Student: The target is S-adenosylmethionine decarboxylase proenzyme from Pseudomonadota: MTEAASGAETGPQYRPGTHILLDFWGATGLDDQSFIEQAMRRAAAACNATVLETRFHHFGANSGITGVALLAESHISIHTWPETGYVALDVFMCGDCRAEEAIAPLQAAFQPSNLKITAVARGSLTPDASA

The starting antibody Fv, numbered sequentially along its heavy (H:) and light (L:) chains, is: VH: QVQLVQSGAEVKKPGASVKLSCKASGFTSTSAYVSWVRQAPGQGLEWMGEIYPSNGITNYAQKFQGRVTITADTSTSTAYMELSSLRSEDTAVYYCARYKLDSEIERGREVLTMDISWGQGTLVTVSS VL: DIQMTQSPSSLSASVGDKVTITCHASQGVSEWLAWYQQKPGKAPKPLIYAADRLQSGVPSRFSGGGSGADYTLTISSLQPEDFATYYCQQLLLPPLTFGQGTKVEIK

The predicted pose of the binder on its target:
Amino acid sequence: MTEAASGAETGPQYRPGTHILLDFWGATGLDDQSFIEQAMRRAAAACNATVLETRFHHFGANSGITGVALLAESHISIHTWPETGYVALDVFMCGDCRAEEAIAPLQAAFQPSNLKITAVARGSLTPDASA
Amino acid sequence: QVQLVQSGAEVKKPGASVKLSCKASGFTSTSAYVSWVRQAPGQGLEWMGEIYPSNGITNYAQKFQGRVTITADTSTSTAYMELSSLRSEDTAVYYCARYKLDSEIERGREVLTMDISWGQGTLVTVSS
Amino acid sequence: DIQMTQSPSSLSASVGDKVTITCHASQGVSEWLAWYQQKPGKAPKPLIYAADRLQSGVPSRFSGGGSGADYTLTISSLQPEDFATYYCQQLLLPPLTFGQGTKVEIK
């Protein structure tokens, strides 16, 4: 009988993370790997996260980049389509990090004309039908 | 070591525009931000905006939005700042500053590094 | 915008004194903070990056510290050439704002 806290609202130790999905349209800087890396490092810093390493793959000029920042607290991943101006990002963080704090620096960097933000709680102690 | 050399002093009338240049010498990567910062007589430093030269992306302080345009020419390693609709309160020394964010491995971990360089400043005087 | 507030706005000290200048950010800047020295008629000179790391060529009497929203610049033994104005700047989120400056006068 050790379950002391109620489900989704009890304490951070029962909810290991938040997963933020970002869809950016009309975005810029999507073929510039060093720019993207710096943007992801700023995003991690804004979330009080620690970058362990980064890894990127450039598909060729104007063909996009896929990449990840591996964090002590989980990860940020990116996939870009410079030919259409679309970028998909996901920010998954746990511990005392706030994944939503990544939105402002990523938005400032990529300057989308339109965006969609989807937030998903992760790591519920029970299967969560109300996601 | 990167050195930044700015264009010479300018005297302008109210309502005019000024365009300043900032040329980087030495090994210069286009993967470094270039900021423009001004300082009115007797005042502190005021960040105006920045550009990332390899892709041309800019950020501007809200105070200057609509009046400032920052550009870069990577073939000449030169950044520019144009300020329009000049007023007497735009009299200031204008600096460019370059900073490159990078990382090193220290004891098995990535550690943030920054190279920061400033130009010598350009006096712009706006008077009738 | 992140507001940067330095304290004190000015101070006078003797050669050999320990001087501490503080910089408060209106929100945490995660150690993305630089310190600059500026002498009259000259461009700012970088001293500290990443809150606590010395720029190349800067004397070891300068040190930086702090975390979150609160940062310090310390001069362990003030020298005559340290007469200057000092600025902090956050580099986390545009606009990349400066503190208002701290003028250090040598007695």
């Amino acid at each position: 009988m050790t379950e002391a806290a109620s489900g989704a609202e009890t304490g951070p130790q029962y909810r290991p993370g938040t997963h933020i999905l970002l869809d950016f349209w009309g975005a810029t800087g999507l073929d510039d790997q060093s720019f993207i890396e710096q943007a992801m490092r700023r995003a991690a810093a804004a979330c009080n996260a620690t970058v362990l390493e980064t890894r990127f793959h450039h598909f060729g000029a104007n063909s996009g980049i896929t990449g990840v920042a591996l964090l002590a607290e989980s990860h940020i991943s990116i996939h870009t389509w410079p030919e259409t101006g679309y970028v998909a990002l996901d920010v998954f963080m746990c511990g005392d990090c706030r994944a939503e704090e990544a939105i402002a620096p990523l938005q400032a960097a990529f300057q989308p004309s339109n965006l969609k933000i989807t937030a998903v709680a992760r790591g519920s102690l029970t299967p969560d039908a109300s996601a | 070591q990167v050195q930044l050399v700015q264009s010479g002093a300018e005297v302008k009338k109210p309502g005019a525009s000024v365009k300043l240049s900032c040329k980087a010498s030495g090994f210069t990567s286009t993967s470094a931000y270039v900021s423009w910062v001004r300082q009115a007589p007797g005042q502190g430093l005021e960040w105006m905006g920045e550009i990332y030269p390899s892709n041309g992306i800019t950020n501007y302080a809200q105070k200057f939005q609509g009046r400032v345009t920052i550009t870069a020419d990577t073939s000449t390693s030169t950044a520019y700042m144009e300020l329009s609709s000049l007023r007497s309160e735009d009299t200031a020394v204008y600096y460019c500053a370059r900073y490159k964010l990078d990382s090193e491995i220290e004891r098995g971990r990535e550690v943030l590094t920054m190279d920061i360089s400033w130009g010598q400043g350009t006096l712009v005087t706006v008077s009738s | 915008d992140i507001q940067m507030t330095q304290s004190p706005s000015s101070l006078s000290a003797s050669v050999g004194d320990k001087v501490t200048i503080t910089c408060h950010a209106s929100q945490g800047v995660s150690e993305w903070l630089a310190w600059y020295q500026q002498k009259p008629g000259k461009a700012p000179k970088p001293l500290i990056y990443a809150a606590d790391r010395l720029q190349s060529g800067v004397p070891s009497r300068f040190s930086g510290g702090g975390s979150g929203a609160d940062y310090t610049l310390t001069i362990s033994s003030l020298q005559p050439e340290d007469f200057a104005t000092y600025y902090c700047q956050q580099l986390l989120l545009p606009p990349l704002t400066f503190g208002q400056g701290t003028k250090v006068e040598i007695k």

Tutor: All structures and outcomes here come from computation, not from laboratory measurement.

Student: L:Leu93, in CDR-L3, rests against target Ala104 and Pro105. What does L:Leu93Met do?

Tutor: Predicted affinity is about the same, so the starting design remains the incumbent, our best so far. Methionine touches the same two residues, which suggests that either hydrophobic side chain suits this patch.

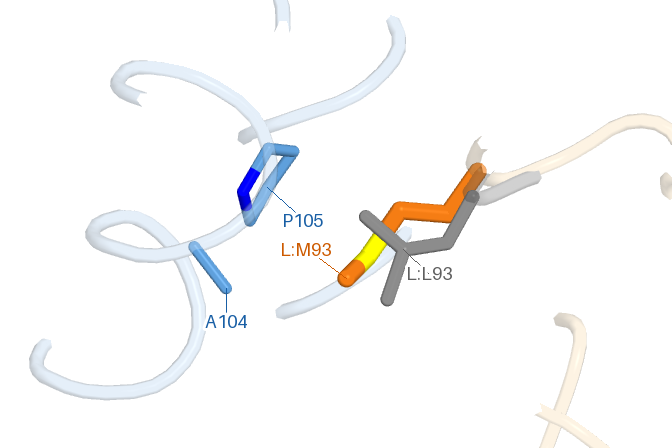
L:Leu93Met beside target Ala104 and Pro105, with the old side chain gray, the new one orange and target residues blue. Here and below, any dashes link polar atoms that lie close in one sampled model; only those that persist from model to model count as bonds in the text.

Student: What about H:Leu101Ile with H:Ile105Lys, both in CDR-H3? H:Leu101 lies against target Gln38, while H:Ile105 has no lasting target contact.

Tutor: The pair is predicted to boost binding, and both mutations enter the incumbent. H:Ile101 still touches Gln38 and adds a hydrogen bond to it through its own backbone, while H:Lys105 finds no steady partner. The beta-branched isoleucine may position the loop better, but neither mutation can be credited alone.

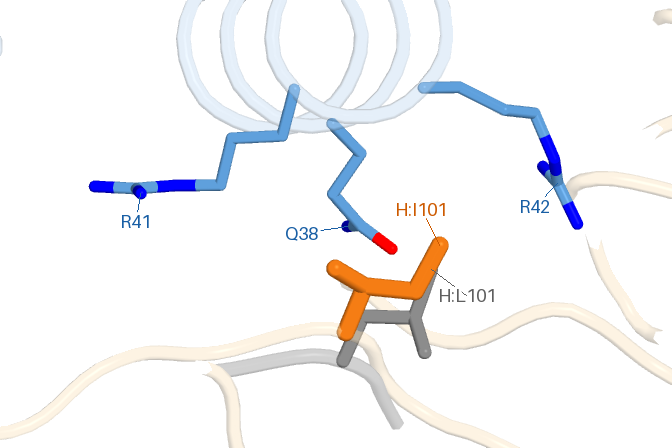
H:Leu101Ile with target Gln38, Arg41 and Arg42.

Student: H:Ile101 now has both packing and a backbone hydrogen bond with target Gln38. How does H:Ile101Met compare?

Tutor: It is expected to leave affinity roughly unchanged, so isoleucine stays. Methionine keeps the packing without the bond, and the bonds from H:Ser31 to target Gln38 and H:Tyr99 to target Arg42 also disappear. New contacts may compensate: H:Lys105 bonds to the backbone of target Leu52, and H:Arg109 meets target Thr50 and Leu52.

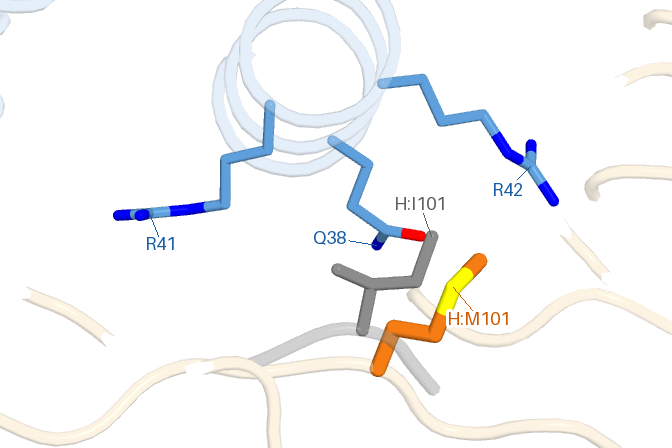
H:Ile101Met with target Gln38, Arg41 and Arg42.

Student: H:Tyr52, in CDR-H2, sits against target Phe35 and hydrogen-bonds to its backbone and to target Ser34 and Gln38. What happens with H:Tyr52Arg?

Tutor: Predicted affinity is lower, and tyrosine is retained. Arginine keeps contact with Ser34 and Phe35 and forms a salt bridge with target Asp32. However, Gln38 loses its bonds to this position, H:Ser31 and H:Ile101, gaining only packing from H:Tyr33. The new charge pair apparently cannot make up for the ring's fit against this helix.

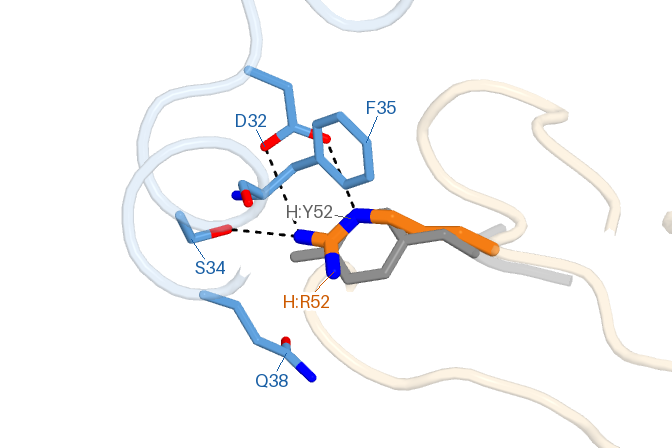
H:Tyr52Arg with target Asp32, Ser34, Phe35 and Gln38.

Student: Suppose H:Tyr33Gly comes with H:Ile57Trp. Both old residues touch target Phe35, and H:Ile57 also reaches target Thr28.

Tutor: That variant is predicted to diminish binding and is dropped. Tryptophan contacts target Phe35, Ala109 and Gln111 and bonds to the Ala109 backbone, but glycine makes no steady contact. Hydrogen bonds to target Gln38 and Arg42 vanish elsewhere. Removing the CDR-H1 ring may leave its neighbors unsupported, though the bulky tryptophan could also be responsible.

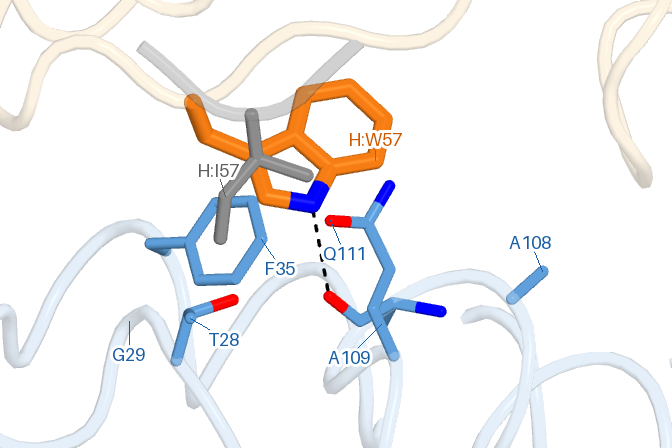
H:Ile57Trp with target Thr28, Gly29, Phe35, Ala108, Ala109 and Gln111.

Student: The backbone of L:Leu91, in CDR-L3, hydrogen-bonds to target Arg42. How does L:Leu91Asp fare?

Tutor: It is expected to reduce affinity, so leucine stays. Despite its opposite charge, aspartate only grazes Arg42, and the backbone bond is gone. Leucine probably helps hold the loop where its backbone can meet the arginine.

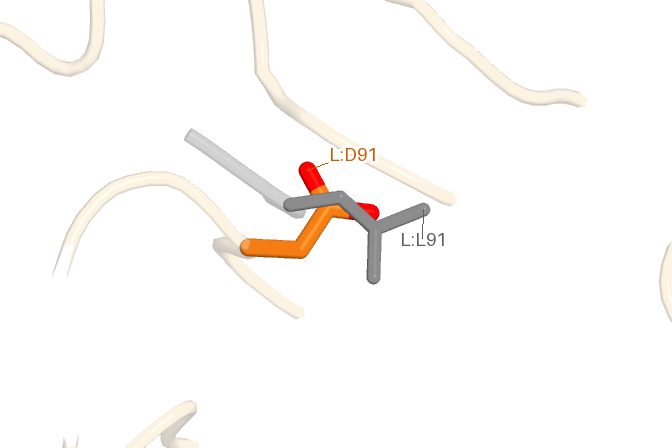
L:Leu91Asp, with no target residue near enough to be drawn.

Student: H:Ser54 hydrogen-bonds to Asp32 in a target loop. What about H:Ser54Thr?

Tutor: Predicted binding hardly moves, and the incumbent stands. Threonine makes the same bond, so the shared hydroxyl seems sufficient and the extra methyl tolerated.

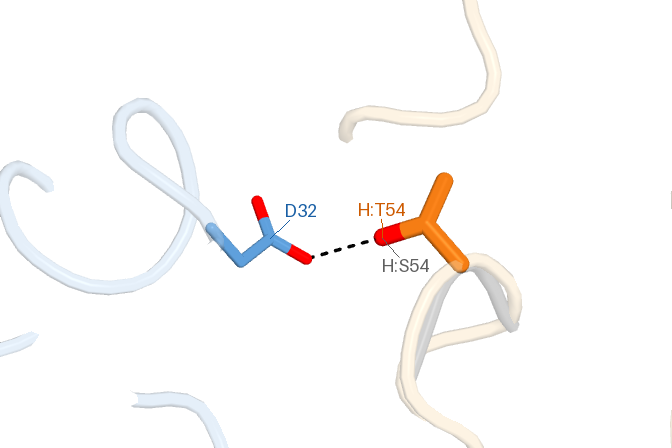
H:Ser54Thr beside target Asp32.

Student: And H:Tyr52Thr with H:Ile101Tyr? The old tyrosine engages target Ser34, Phe35 and Gln38, and the isoleucine engages Gln38.

Tutor: Together they leave predicted affinity about level, and neither is adopted. H:Thr52 keeps only the Phe35 packing. H:Tyr101 lies against target Gln38 and Arg42 and bonds to the latter, which loses its bonds to H:Tyr99 and L:Leu92. H:Glu110 gains bonds to the target backbone at Val51 and Thr54. Gains along CDR-H3 may offset the losses, so this does not show that H:Tyr52 is dispensable.

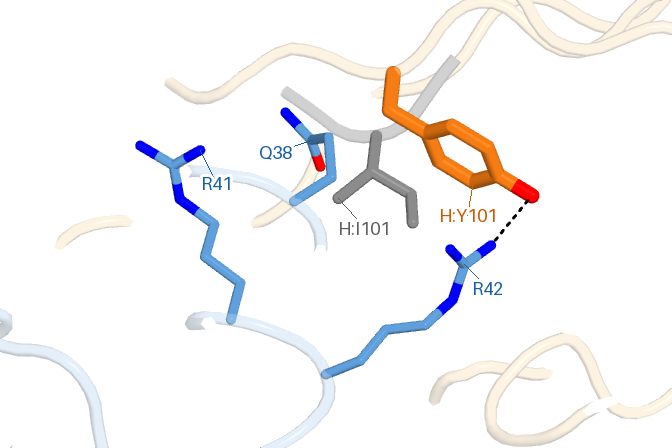
H:Ile101Tyr with target Gln38, Arg41 and Arg42.

Student: H:Asn55 also hydrogen-bonds to target Asp32. What follows from H:Asn55His?

Tutor: No clear change in affinity is expected, so asparagine remains. Histidine keeps the bond and nestles against target Gly29, Asp32 and Phe35. Meanwhile H:Ser54 loses its bond to Asp32, and H:Tyr52 its bonds to target Ser34 and Gln38. The larger ring seems to trade its neighbors' polar contacts for packing.

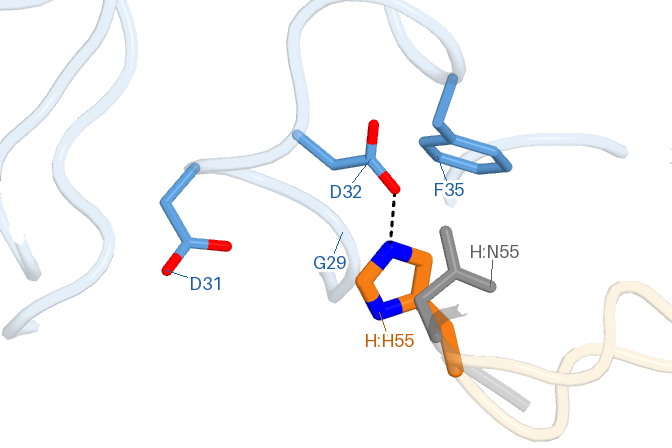
H:Asn55His with target Gly29, Asp31, Asp32 and Phe35.

Student: L:Pro94, in CDR-L3, has no consistent contact with the target. What does L:Pro94Tyr do?

Tutor: Predicted affinity is higher, and the mutation joins the incumbent. Tyrosine hydrogen-bonds to target Arg42 and leans on target Ala108. H:Asn59 also gains a bond to the Ala108 backbone and H:Tyr33 meets target Gln38, although L:Leu93 leaves target Ala104. The long aromatic side chain probably helps by reaching two target helices that proline did not engage.

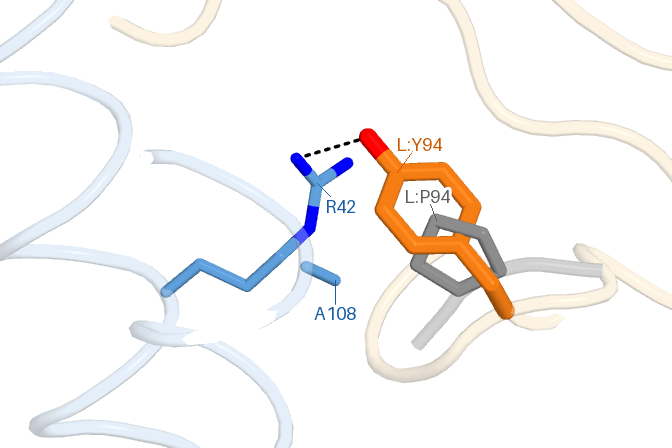
L:Pro94Tyr with target Arg42 and Ala108.

Student: H:Ser31, in CDR-H1, bonds through its backbone to target Gln38. What about H:Ser31Gly?

Tutor: The variant is predicted to bind much like the incumbent and is not kept. Glycine preserves the bond, as it needs no side chain, while H:Asn55 slips away from target Gly29. The serine hydroxyl appears to contribute little.

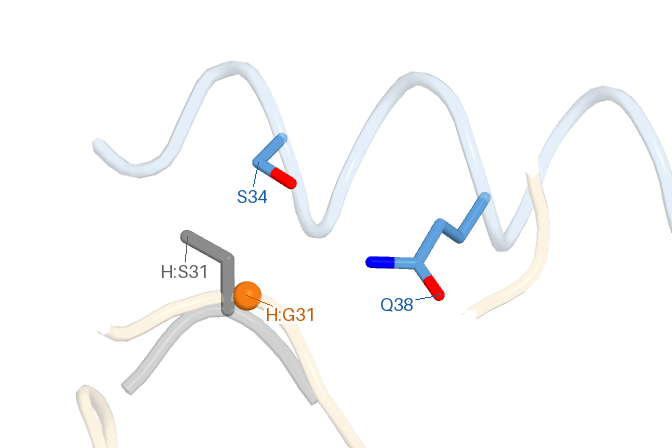
H:Ser31Gly with target Ser34 and Gln38.

Student: Take H:Ser31Asp, at that same Gln38 contact, with L:Trp32Phe. The CDR-L1 tryptophan covers target Arg41, Arg42 and Ala45.

Tutor: Predicted affinity is similar, so neither carries forward. Aspartate keeps the backbone bond and adds contact with target Ser34. Phenylalanine retains Arg42 and Ala45 but misses Arg41, while H:Ile101 and L:Leu92 gain packing against Arg42. A smaller ring may suffice, or the two mutations may cancel out.

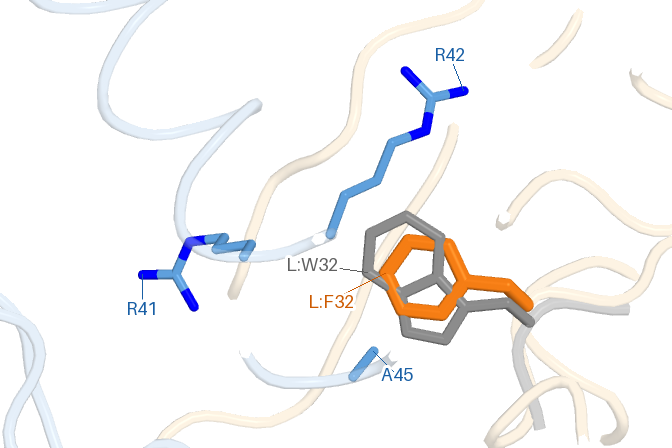
L:Trp32Phe with target Arg41, Arg42 and Ala45.

Student: How about H:Tyr52His with H:Asn55Ser? H:Tyr52 bonds to target Ser34, Gln38 and the Phe35 backbone, while H:Asn55 touches target Gly29 and bonds to Asp32.

Tutor: This combination is expected to reduce affinity, leaving the incumbent in place. Both new residues touch Phe35, but neither hydrogen-bonds to the target. The shorter side chains plausibly fall short of their polar partners, though their shares of the loss cannot be separated.

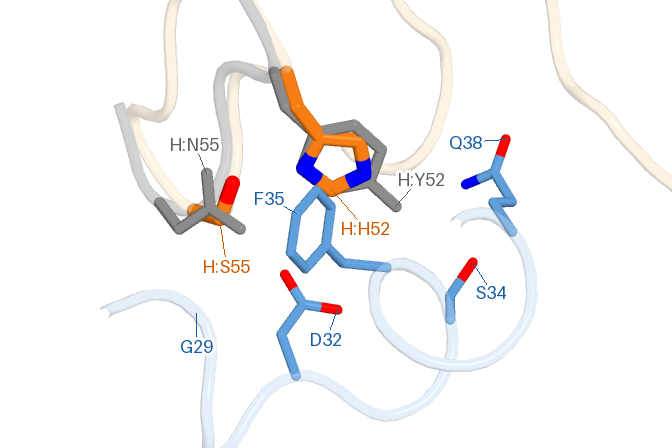
H:Tyr52His and H:Asn55Ser with target Gly29, Asp32, Ser34, Phe35 and Gln38.

Student: L:Leu92 lies over target Ala45 and Ala46, with its backbone bonded to target Arg42. What is the effect of L:Leu92Glu?

Tutor: It is predicted to diminish binding sharply, so leucine stays. Glutamate still touches both alanines but loses the backbone bond, and a new salt bridge between H:Glu50 and Arg42 does not rescue it. The likely cost is stripping water from a carboxylate to place it against nonpolar methyl groups.

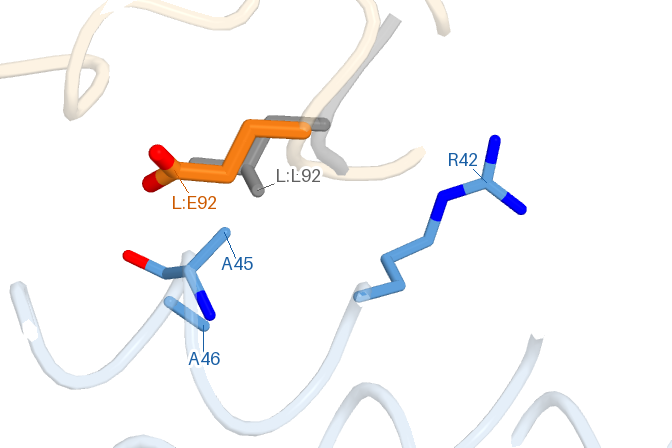
L:Leu92Glu with target Arg42, Ala45 and Ala46.

Student: H:Ile57 currently touches target Thr28, Phe35 and Gln111. What happens with H:Ile57Thr?

Tutor: Expected affinity is essentially unaltered, and isoleucine is retained. Threonine contacts only Phe35, which H:Asn55 now touches too. The packing against Thr28 and Gln111 seems minor or replaceable.

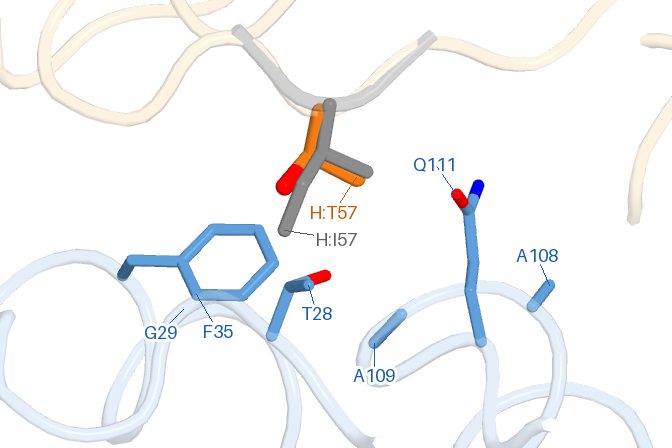
H:Ile57Thr with target Thr28, Gly29, Phe35, Ala108, Ala109 and Gln111.

Student: And H:Tyr52Ile with H:Tyr99Phe? H:Tyr52 engages target Ser34, Phe35 and Gln38, and H:Tyr99, in CDR-H3, hydrogen-bonds to target Arg42.

Tutor: Predicted affinity is far lower, and the variant is set aside. It cannot be placed reliably on the target, so contacts cannot explain the result. Both mutations remove a hydrogen-bonding hydroxyl, which might loosen two attachments to the same helix, but either could dominate.

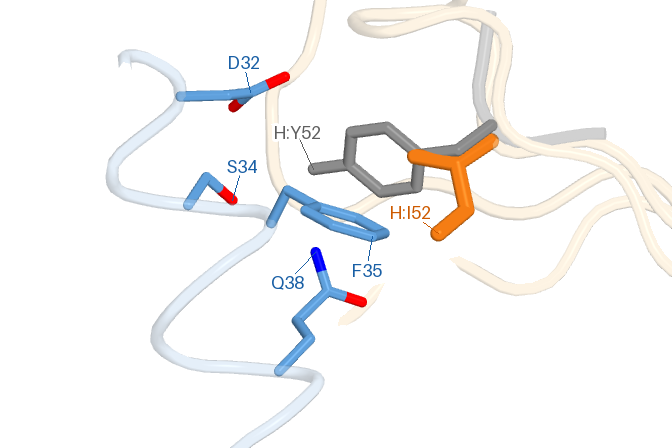
H:Tyr52Ile, laid onto the incumbent's pose, with target Asp32, Ser34, Phe35 and Gln38.

Student: Which design comes out best overall?

Tutor: The one carrying H:Leu101Ile, H:Ile105Lys and L:Pro94Tyr. Its predicted affinity is far higher than the starting design's, and its interface is modelled with confidence. Its sequence is: VH: QVQLVQSGAEVKKPGASVKLSCKASGFTSTSAYVSWVRQAPGQGLEWMGEIYPSNGITNYAQKFQGRVTITADTSTSTAYMELSSLRSEDTAVYYCARYKIDSEKERGREVLTMDISWGQGTLVTVSS VL: DIQMTQSPSSLSASVGDKVTITCHASQGVSEWLAWYQQKPGKAPKPLIYAADRLQSGVPSRFSGGGSGADYTLTISSLQPEDFATYYCQQLLLYPLTFGQGTKVEIK

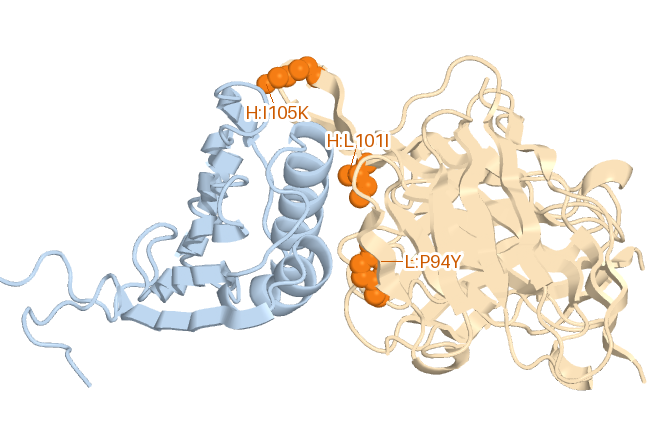
The final complex, with the target pale blue, the binder pale orange and the side chains changed from the start as orange spheres.

Student: What does this target want from a binder?

Tutor: The predictions favor aromatic and aliphatic packing, together with hydrogen bonds, along the target helix from Ser34 to Ala46. At one end they favor tyrosine at H:52 against target Ser34, Phe35 and Gln38, with hydrogen-bond donors at H:54 and H:55 for target Asp32. H:Tyr33 and H:Ile101 flank Gln38, the isoleucine being favored as a pair with H:Lys105.

Further along, target Arg41 pairs with H:Glu110, and an aromatic ring at L:32 covers target Arg42 and Ala45. Arg42 bonds to H:Tyr99, to the backbones of the leucines at L:91 and L:92, and to L:Tyr94, the one mutation expected to enhance affinity by itself.

The predictions tolerate modest changes at H:31, H:54, H:57 and L:93. They disfavor acids at L:91 and especially L:92, despite the nearby arginine, and glycine at H:33 combined with tryptophan at H:57. They also argue against replacing H:Tyr52, since every variant lacking it has lower predicted affinity except the one pairing H:Thr52 with H:Tyr101.